Researcher: The target is an MmcQ/YjbR family DNA-binding protein from Oscillospiraceae: MNEKQLLNLCLRFPDACVDYPFRDDNTPVLRHRGNRKWFGMILHLNGELCINLKCEPEKAEFWRSTYSGVTPAWHMNKLHWNTVYPNKAIPLRDLQEMIEDSYQLTQSHQKGKSV

The starting binder is this nanobody: QVQLVESGGGLVQAGGSLRLSCAASGRTFDLLQMGWFRQAQGKEREFVATILIDMETTYYTNSVKGRFTISRDDATNTVYLQMNSLKPEDTAIYYCAASSRLSLNGVGKPSEYDYWGQGTQVTVSS

Folding the sequences together gives this model.
């Protein structure tokens, strides 16, 4: 799968949009329109397509132990973020679950919600 | 436009502690980083610590690692600097800074911050 296809998977959610917050490059960031929180960052590491996605710590450890294409995140907090390589033998269903989890985790604030 | 207001500075003896606060107001939902710089008399402003908000990562200058802790309250858009084991060389004006854009290669450069507070004095006596 290529960057456009991966971006389209992320943009299926109702409040999802893409932004380019970095001064010096065109790294796409997936954000909520309402609260502006990031739920994904699409990047290339050593020429390989990957996406940083938020994940609960125990589930993050599960994915990392299950797939070599899931590692502690680059540039992000490694406790709550994974780097996912979609072309390293990750089933599409699991990739979609990882994306959905990240979208929901960044949406669900009980108190002190951001707009 | 974002306004930054620091508080918590003062006079403290060496070995003591202070907690600085920086409250952000205005259009804060797009902020990507908030951090602290300091300027001692006769010196250039230097990086102390910053937090990358959505990335949930922190960076510190080497001289404060293990002594200072930066944290953020999402509900109030307030950033804190807990300063422990203070030394006379920590004496400076401490400035809160924030930006709605960032460069990962420029973390800690003052030019990467768009908004600045007025500063709060920290004085550490021997």
């Amino acid at each position: 799968m290529n960057e456009k296809q991966l971006l389209n998977l992320c943009l299926r959610f109702p409040d999802a949009c893409v932004d380019y917050p970095f001064r010096d490059d065109n790294t796409p960031v997936l954000r909520h329109r309402g609260n502006r929180k990031w739920f994904g960052m699409i990047l290339h590491l050593n020429g390989e397509l990957c996406i940083n996605l938020k994940c609960e710590p125990e589930k993050a450890e599960f994915w990392r132990s299950t797939y070599s294409g899931v590692t502690p995140a680059w540039h992000m907090n490694k406790l709550h973020w994974n780097t996912v390589y979609p072309n390293k033998a990750i089933p599409l269903r699991d990739l979609q679950e990882m994306i959905e989890d990240s979208y929901q985790l960044t949406q669900s604030h009980q108190k002190g919600k951001s707009v | 436009q974002v306004q930054l207001v620091e508080s918590g500075g003062g006079l403290v003896q060496a070995g003591g502690s202070l907690r600085l606060s920086c409250a952000a107001s205005g259009r804060t939902f797009d902020l990507l980083q908030m951090g602290w710089f300091r300027q001692a008399q006769g010196k250039e402003r230097e990086f102390v610590a910053t937090i990358l908000i959505d990335m949930e990562t922190t960076y510190y200058t080497n001289s404060v690692k293990g002594r200072f802790t930066i944290s953020r309250d999402d509900a109030t858009n307030t950033v804190y600097l807990q300063m422990n084991s203070l030394k006379p060389e920590d004496t400076a004006i401490y400035y809160c800074a924030a930006s709605s854009r960032l460069s990962l290669n420029g973390v800690g450069k003052p030019s990467e911050y768009d908004y600045w507070g007025q500063g709060t004095q920290v004085t550490v006596s021997s």

Modeller: Every structure and outcome here is a computed prediction, not a laboratory measurement.

Researcher: Might the nanobody's L102Y+L104V variant be expected to bind more poorly?

Modeller: Yes, poorer binding is expected, so the starting design remains the incumbent. In CDR3, Y102 keeps leucine's packing against target F22 and its backbone hydrogen bond to R23. But where L104 rests against target F22 and H75, the shorter valine only grazes D24. That lost packing may be the cost, though the changes are not separated.

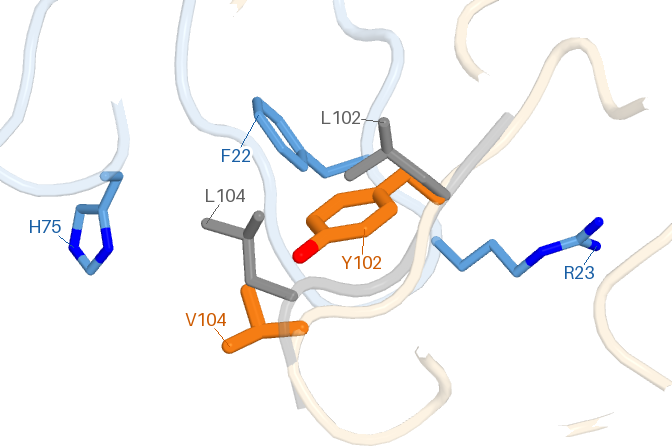
L102Y+L104V near target F22, R23 and H75, with old side chains gray, new ones orange and target residues blue. Dashes in these pictures mark polar contacts in a single prediction; the text goes by what most predictions agree on, which may be fewer bonds.

Researcher: Should I worry that D54H+S103A might wreck predicted binding?

Modeller: Binding is predicted to worsen. In CDR2, H54 still lies against target W38 but loses aspartate's hydrogen bond to its backbone. In CDR3, A103 lacks the hydroxyl that bonded to target D24. Binder S99, E112 and D114 also lose links to target R23, so the damage may be shared.

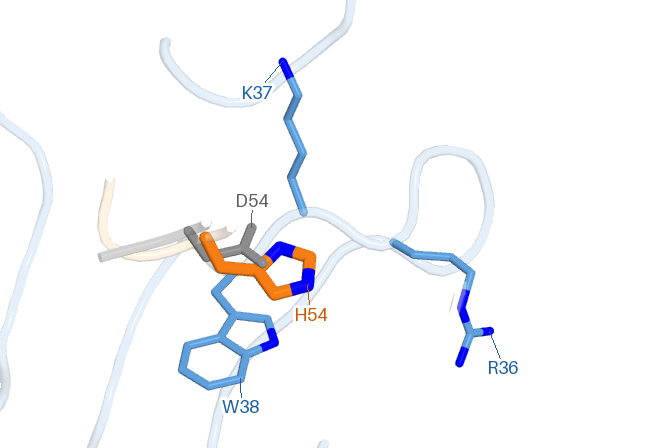
D54H beside target R36, K37 and W38.

Researcher: Does R101H+L102S+S103I represent a predicted improvement?

Modeller: No, a large predicted regression. In the incumbent, this CDR3 stretch packs against target R23 and F22 and hydrogen-bonds to R23 and D24. The variant cannot be placed reliably, so its contacts are unknown. Serine plausibly offers F22 too little hydrophobic surface, while isoleucine has no polar group for D24.

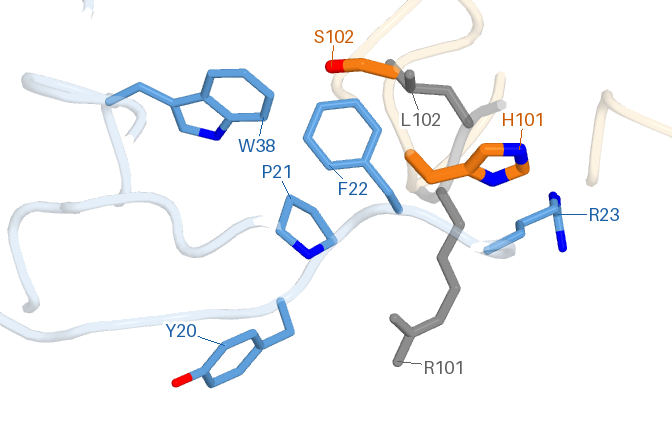
R101H+L102S overlaid on the earlier pose, near target P21, F22 and R23.

Researcher: Would E56L+L104A+E112D be expected to bind less well?

Modeller: Yes, far poorer binding is expected, and no dependable pose emerges. The incumbent's E56, in CDR2, forms a salt bridge with target K54 and a hydrogen bond with W81, which leucine's side chain cannot make. The other changes shorten side chains that reach target F22, H75 and R23. Any of these could contribute.

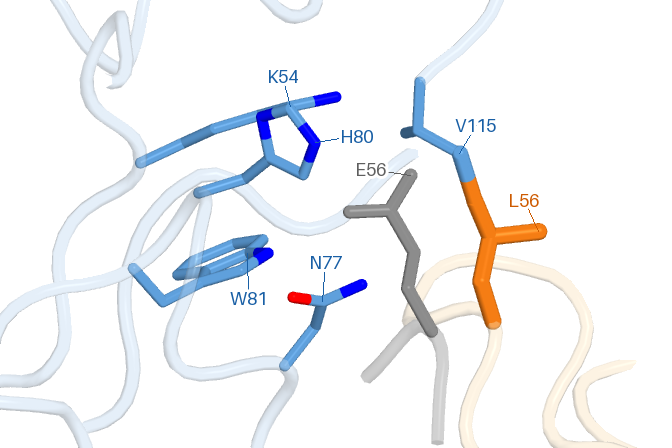
E56L among target K54, N77, H80 and W81.

Researcher: Is M55K+L102V+S103R a cause for concern?

Modeller: Yes, binding is predicted to worsen sharply, with no trustworthy placement. Binder M55, in CDR2, nestles against target F22, W38 and M76, where lysine's charge would probably be unwelcome. The CDR3 residues meeting target F22 and D24 change too, so lysine cannot take sole blame.

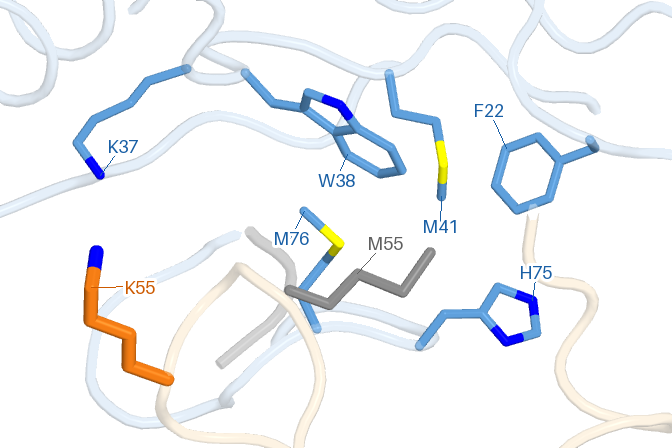
M55K overlaid on the earlier pose, near target F22, W38 and M76.

Researcher: Does S99Y alone improve modelled binding?

Modeller: No, modelled binding falls steeply. The small CDR3 serine hydrogen-bonds to target R23, which binder R101, E112 and D114 also surround. The variant's pose is uncertain, but I infer that a tyrosine ring is too bulky for this crowded spot.

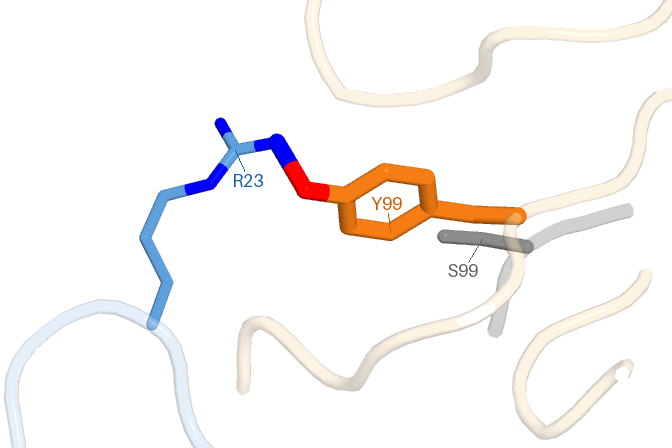
S99Y beside target R23.

Researcher: Might E56Y+L102A+L104Y be expected to weaken binding?

Modeller: Yes, much weaker binding is expected. It removes the charge paired with target K54, trims one leucine touching target F22 and replaces the other with a larger ring. Both CDR2 and CDR3 may suffer, but without a reliable pose I cannot say which matters more.

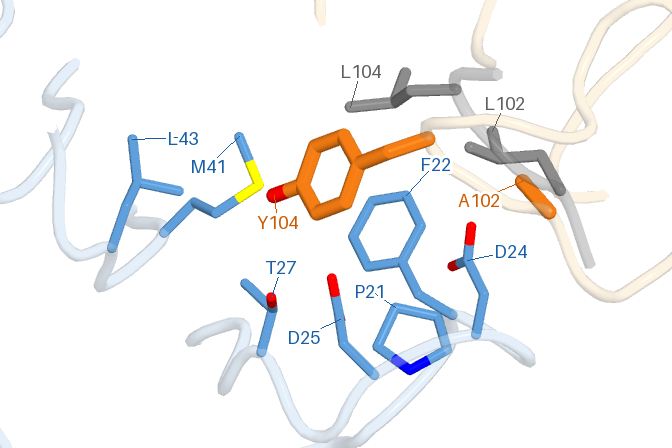
L102A+L104Y near target P21, F22, D24 and D25.

Researcher: Should I be uneasy about R101Y+L102Y?

Modeller: Yes, predicted binding is far worse, and the binder has no convincing placement. The original residues lie against target R23 and F22. Since Y102 keeps its contacts when paired with L104V, suspicion falls on R101Y or on having adjacent tyrosines, though neither is isolated.

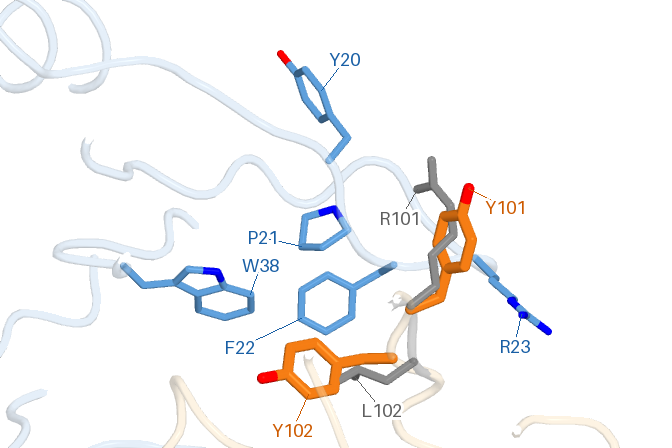
R101Y+L102Y near target P21, F22, R23 and W38.

Researcher: Is D54E predicted to be an improvement?

Modeller: Yes, a predicted improvement, and it becomes the incumbent. Glutamate preserves aspartate's packing against target W38 and the hydrogen bond to its backbone, and adds contact with target K37. The extra methylene apparently lets the same negative charge fit better beside this basic loop.

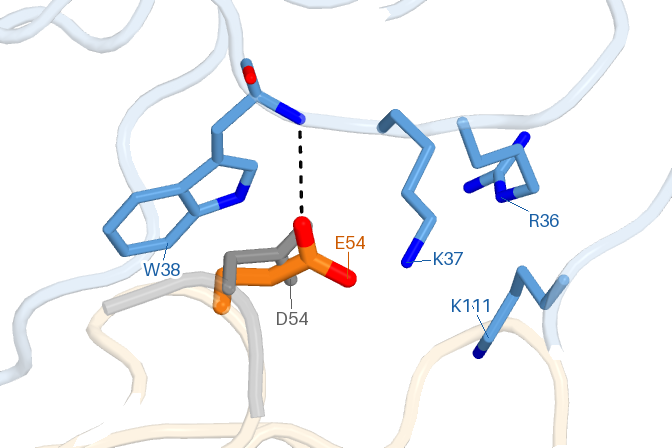
D54E beside target R36, K37 and W38.

Researcher: From there, might E54Y+E56T be expected to bind more poorly?

Modeller: Yes, far poorer binding is expected. Y54 holds on to target W38 but not K37. T56 merely brushes target H75, M76 and N77, giving up the bonds to K54, N77 and W81. The pose shifts, and binder M55 loses target W38, M76 and N77. The flanking glutamates may therefore help seat that methionine.

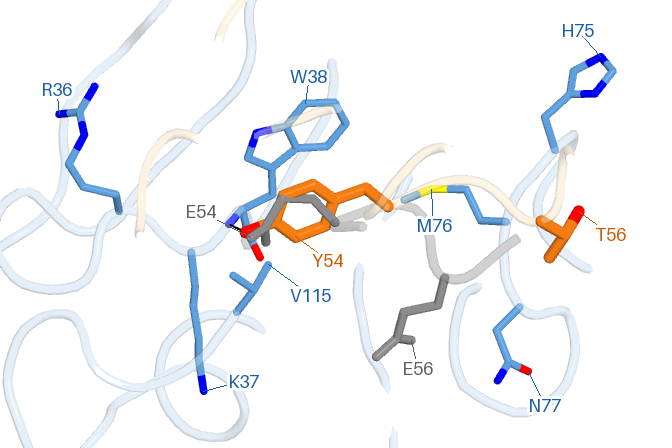
E54Y+E56T near target K37, W38, M76 and N77.

Researcher: I'm worried about D30W+M55L+D114E. Should I be?

Modeller: No, predicted binding stays about level, and the incumbent stands. In CDR1, W30 trades a salt bridge with target R36 for packing against it. L55 keeps target W38, M76 and N77 while exchanging F22 for H75, suggesting another hydrophobic residue can serve. E114 loses the salt bridge to target R23, and binder S99, R101 and E112 shed hydrogen bonds. The contacts do not explain why these losses cost so little.

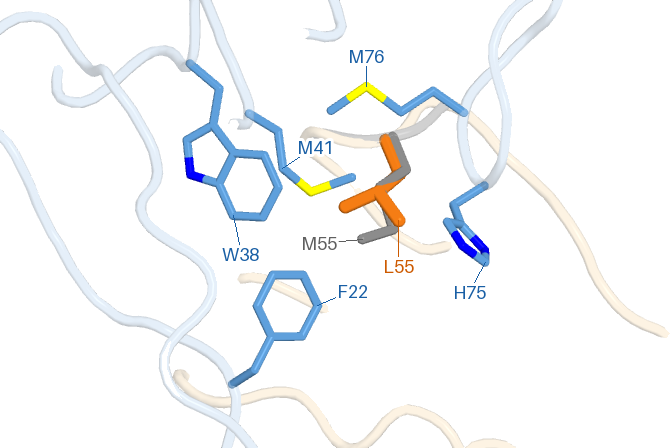
M55L among target F22, W38, H75 and M76.

Researcher: Does M55R+E56K improve the prediction?

Modeller: No, it is a large predicted regression, with no credible pose. Arginine would bring charge to the target's hydrophobic F22, W38 and M76, and lysine would face target K54 with a like charge in place of a salt bridge. Either could be responsible.

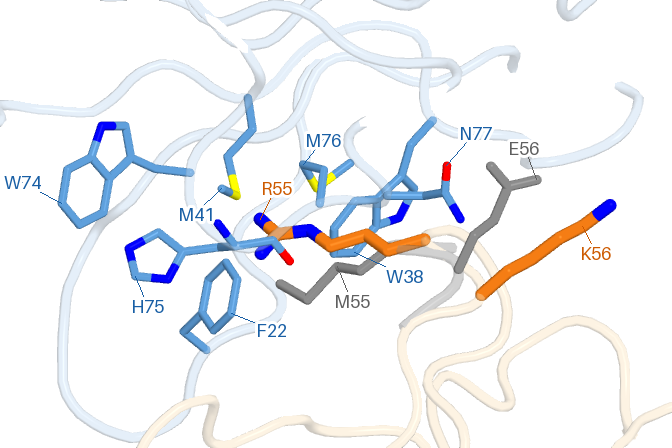
M55R+E56K overlaid on the earlier pose, near target F22, W38, M76 and N77.

Researcher: Would you expect poorer binding from F29L+S103N?

Modeller: No, it is expected to bind better, and both changes join D54E in the incumbent. In CDR1, L29 leans on target R36 as phenylalanine did, while N103's amide maintains serine's hydrogen bond to target D24. Elsewhere, binder M55 gains contact with target M41, and binder E56 bonds to target H80. Those gains may matter, but neither change can be credited alone.

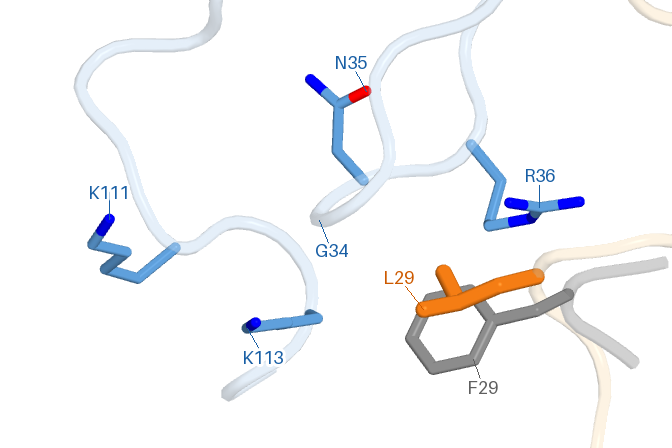
F29L near target G34, N35 and R36.

Researcher: Is there reason to fear N105K+G106S?

Modeller: No, it seems to leave predicted binding alone, and it is not carried forward. Neither CDR3 position has a lasting contact with the target before or after, which probably explains the indifference.

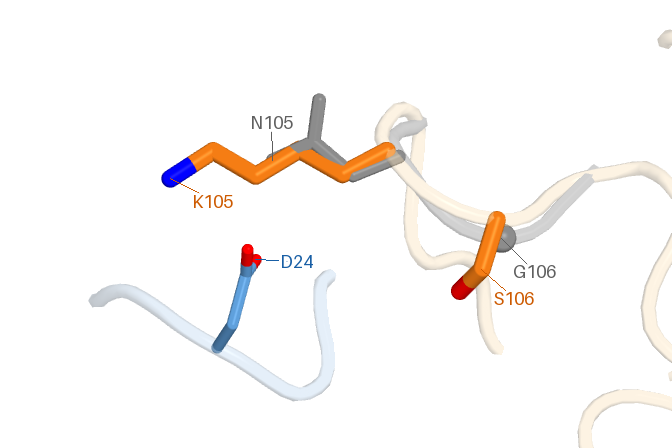
N105K+G106S near target D24.

Researcher: Does N105K by itself represent a predicted gain?

Modeller: No, predicted binding is neither better nor worse, so the incumbent stays. Like asparagine, the lysine finds no stable partner on the target, and its added charge appears to bring nothing.

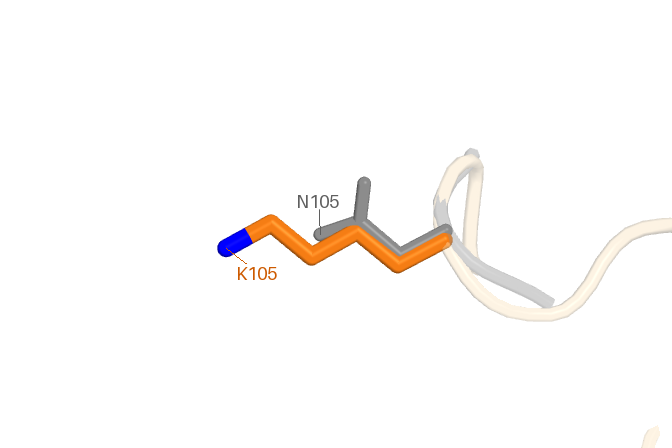
N105K, with no target residue close enough to be drawn.

Researcher: Might L52R+S99A+N105K be expected to bind less well?

Modeller: No, better binding is expected, and all three enter the incumbent. In CDR2, R52 has no consistent target contact, just like leucine. A99 gives up serine's hydrogen bond and only skims target R23, while K105's backbone now bonds to target D24. Binder R101 gains a backbone bond to target R23, and binder L102 reaches target W38.

Against that, binder L29, D30 and D74 lose contacts with target R36, R31 and K37 respectively, and binder R27 approaches the like-charged target R36. Perhaps the smaller alanine lets CDR3 settle more closely, but its effect is not separated from the others.

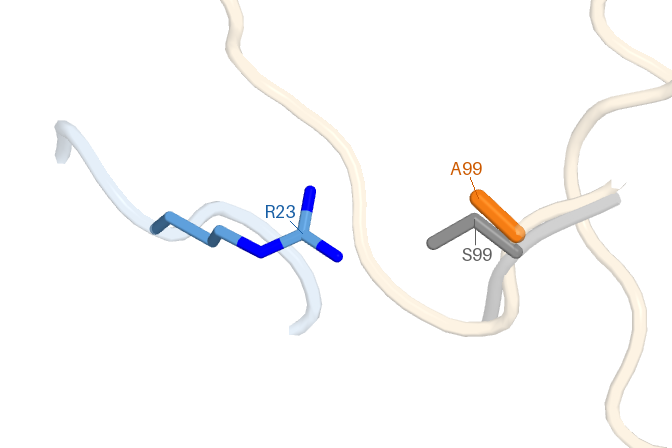
S99A beside target R23.

Researcher: Should R52Y+E54W worry me?

Modeller: Yes, binding is predicted to worsen greatly. Y52 still has no regular partner. W54 packs against target K37 and W38 but loses glutamate's salt bridge to the former and hydrogen bond to the latter's backbone. Binder M55 and E56 lose target F22 and H80 respectively, although binder L32 gains target P21. The missing carboxylate is a likely cause, but R52Y may contribute.

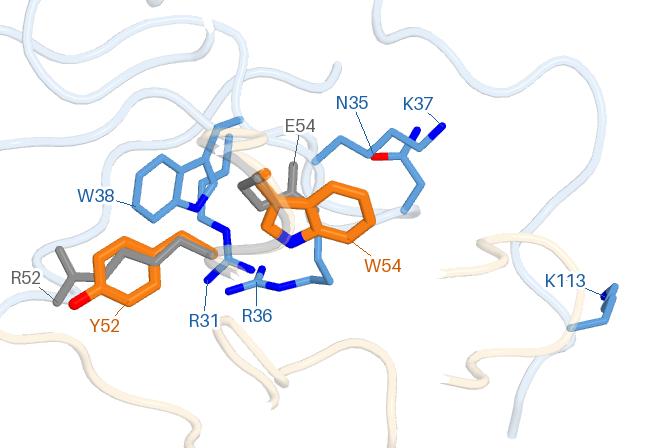
R52Y+E54W near target R36, K37 and W38.

Researcher: Is L32H+E56D+L102K an improvement in modelled binding?

Modeller: No, modelled binding is far worse, and the pose is unresolved. The incumbent's L32, in CDR1, and L102 both touch target W38, with L102 also covering target F22, so polar replacements probably fit badly. D56 keeps the negative charge but may be too short to reach target K54, H80 and W81.

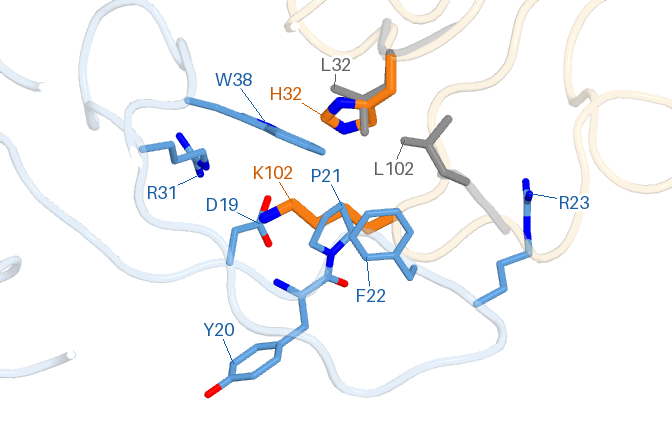
L32H+L102K overlaid on the earlier pose, near target P21, F22 and W38.

Researcher: Which design comes out best overall?

Modeller: The one carrying F29L+L52R+D54E+S99A+S103N+N105K, which has a confidently modelled interface and is predicted to bind far better than the start: QVQLVESGGGLVQAGGSLRLSCAASGRTLDLLQMGWFRQAQGKEREFVATIRIEMETTYYTNSVKGRFTISRDDATNTVYLQMNSLKPEDTAIYYCAAASRLNLKGVGKPSEYDYWGQGTQVTVSS

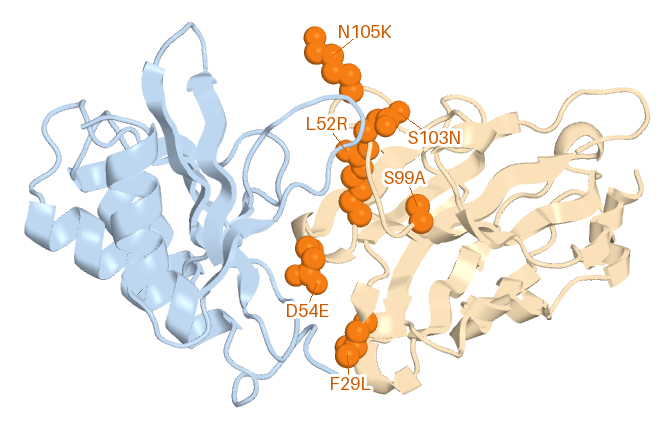
The final complex, with the target pale blue, the binder pale orange and side chains that differ from the start as orange spheres.

Researcher: What does this target want from a binder?

Modeller: The predictions favor a CDR2 with a hydrophobic residue between two glutamates. Binder E54 meets target K37 and the W38 backbone, and is the only change shown to help on its own. Binder M55 covers target F22, W38, H75 and M76, with leucine apparently tolerated. Binder E56 engages target K54, N77, H80 and W81.

In CDR3, they favor R101 along target P21 to R23, leucines at 102 and 104 against target F22, a small residue at 99, and a modest polar one at 103 beside target D24. Many hydrogen bonds here use the binder's backbone, so loop shape probably matters. Binder L32 adds packing against target W38, while the salt bridges from binder D30 and D114 seem more dispensable.

They disfavor bulk at binder position 99. With less certainty, because the changes come in groups, they also disfavor aromatic rings at 54 or 101, positive charge at 55, replacing E56, and shrinking the CDR3 leucines or making them polar.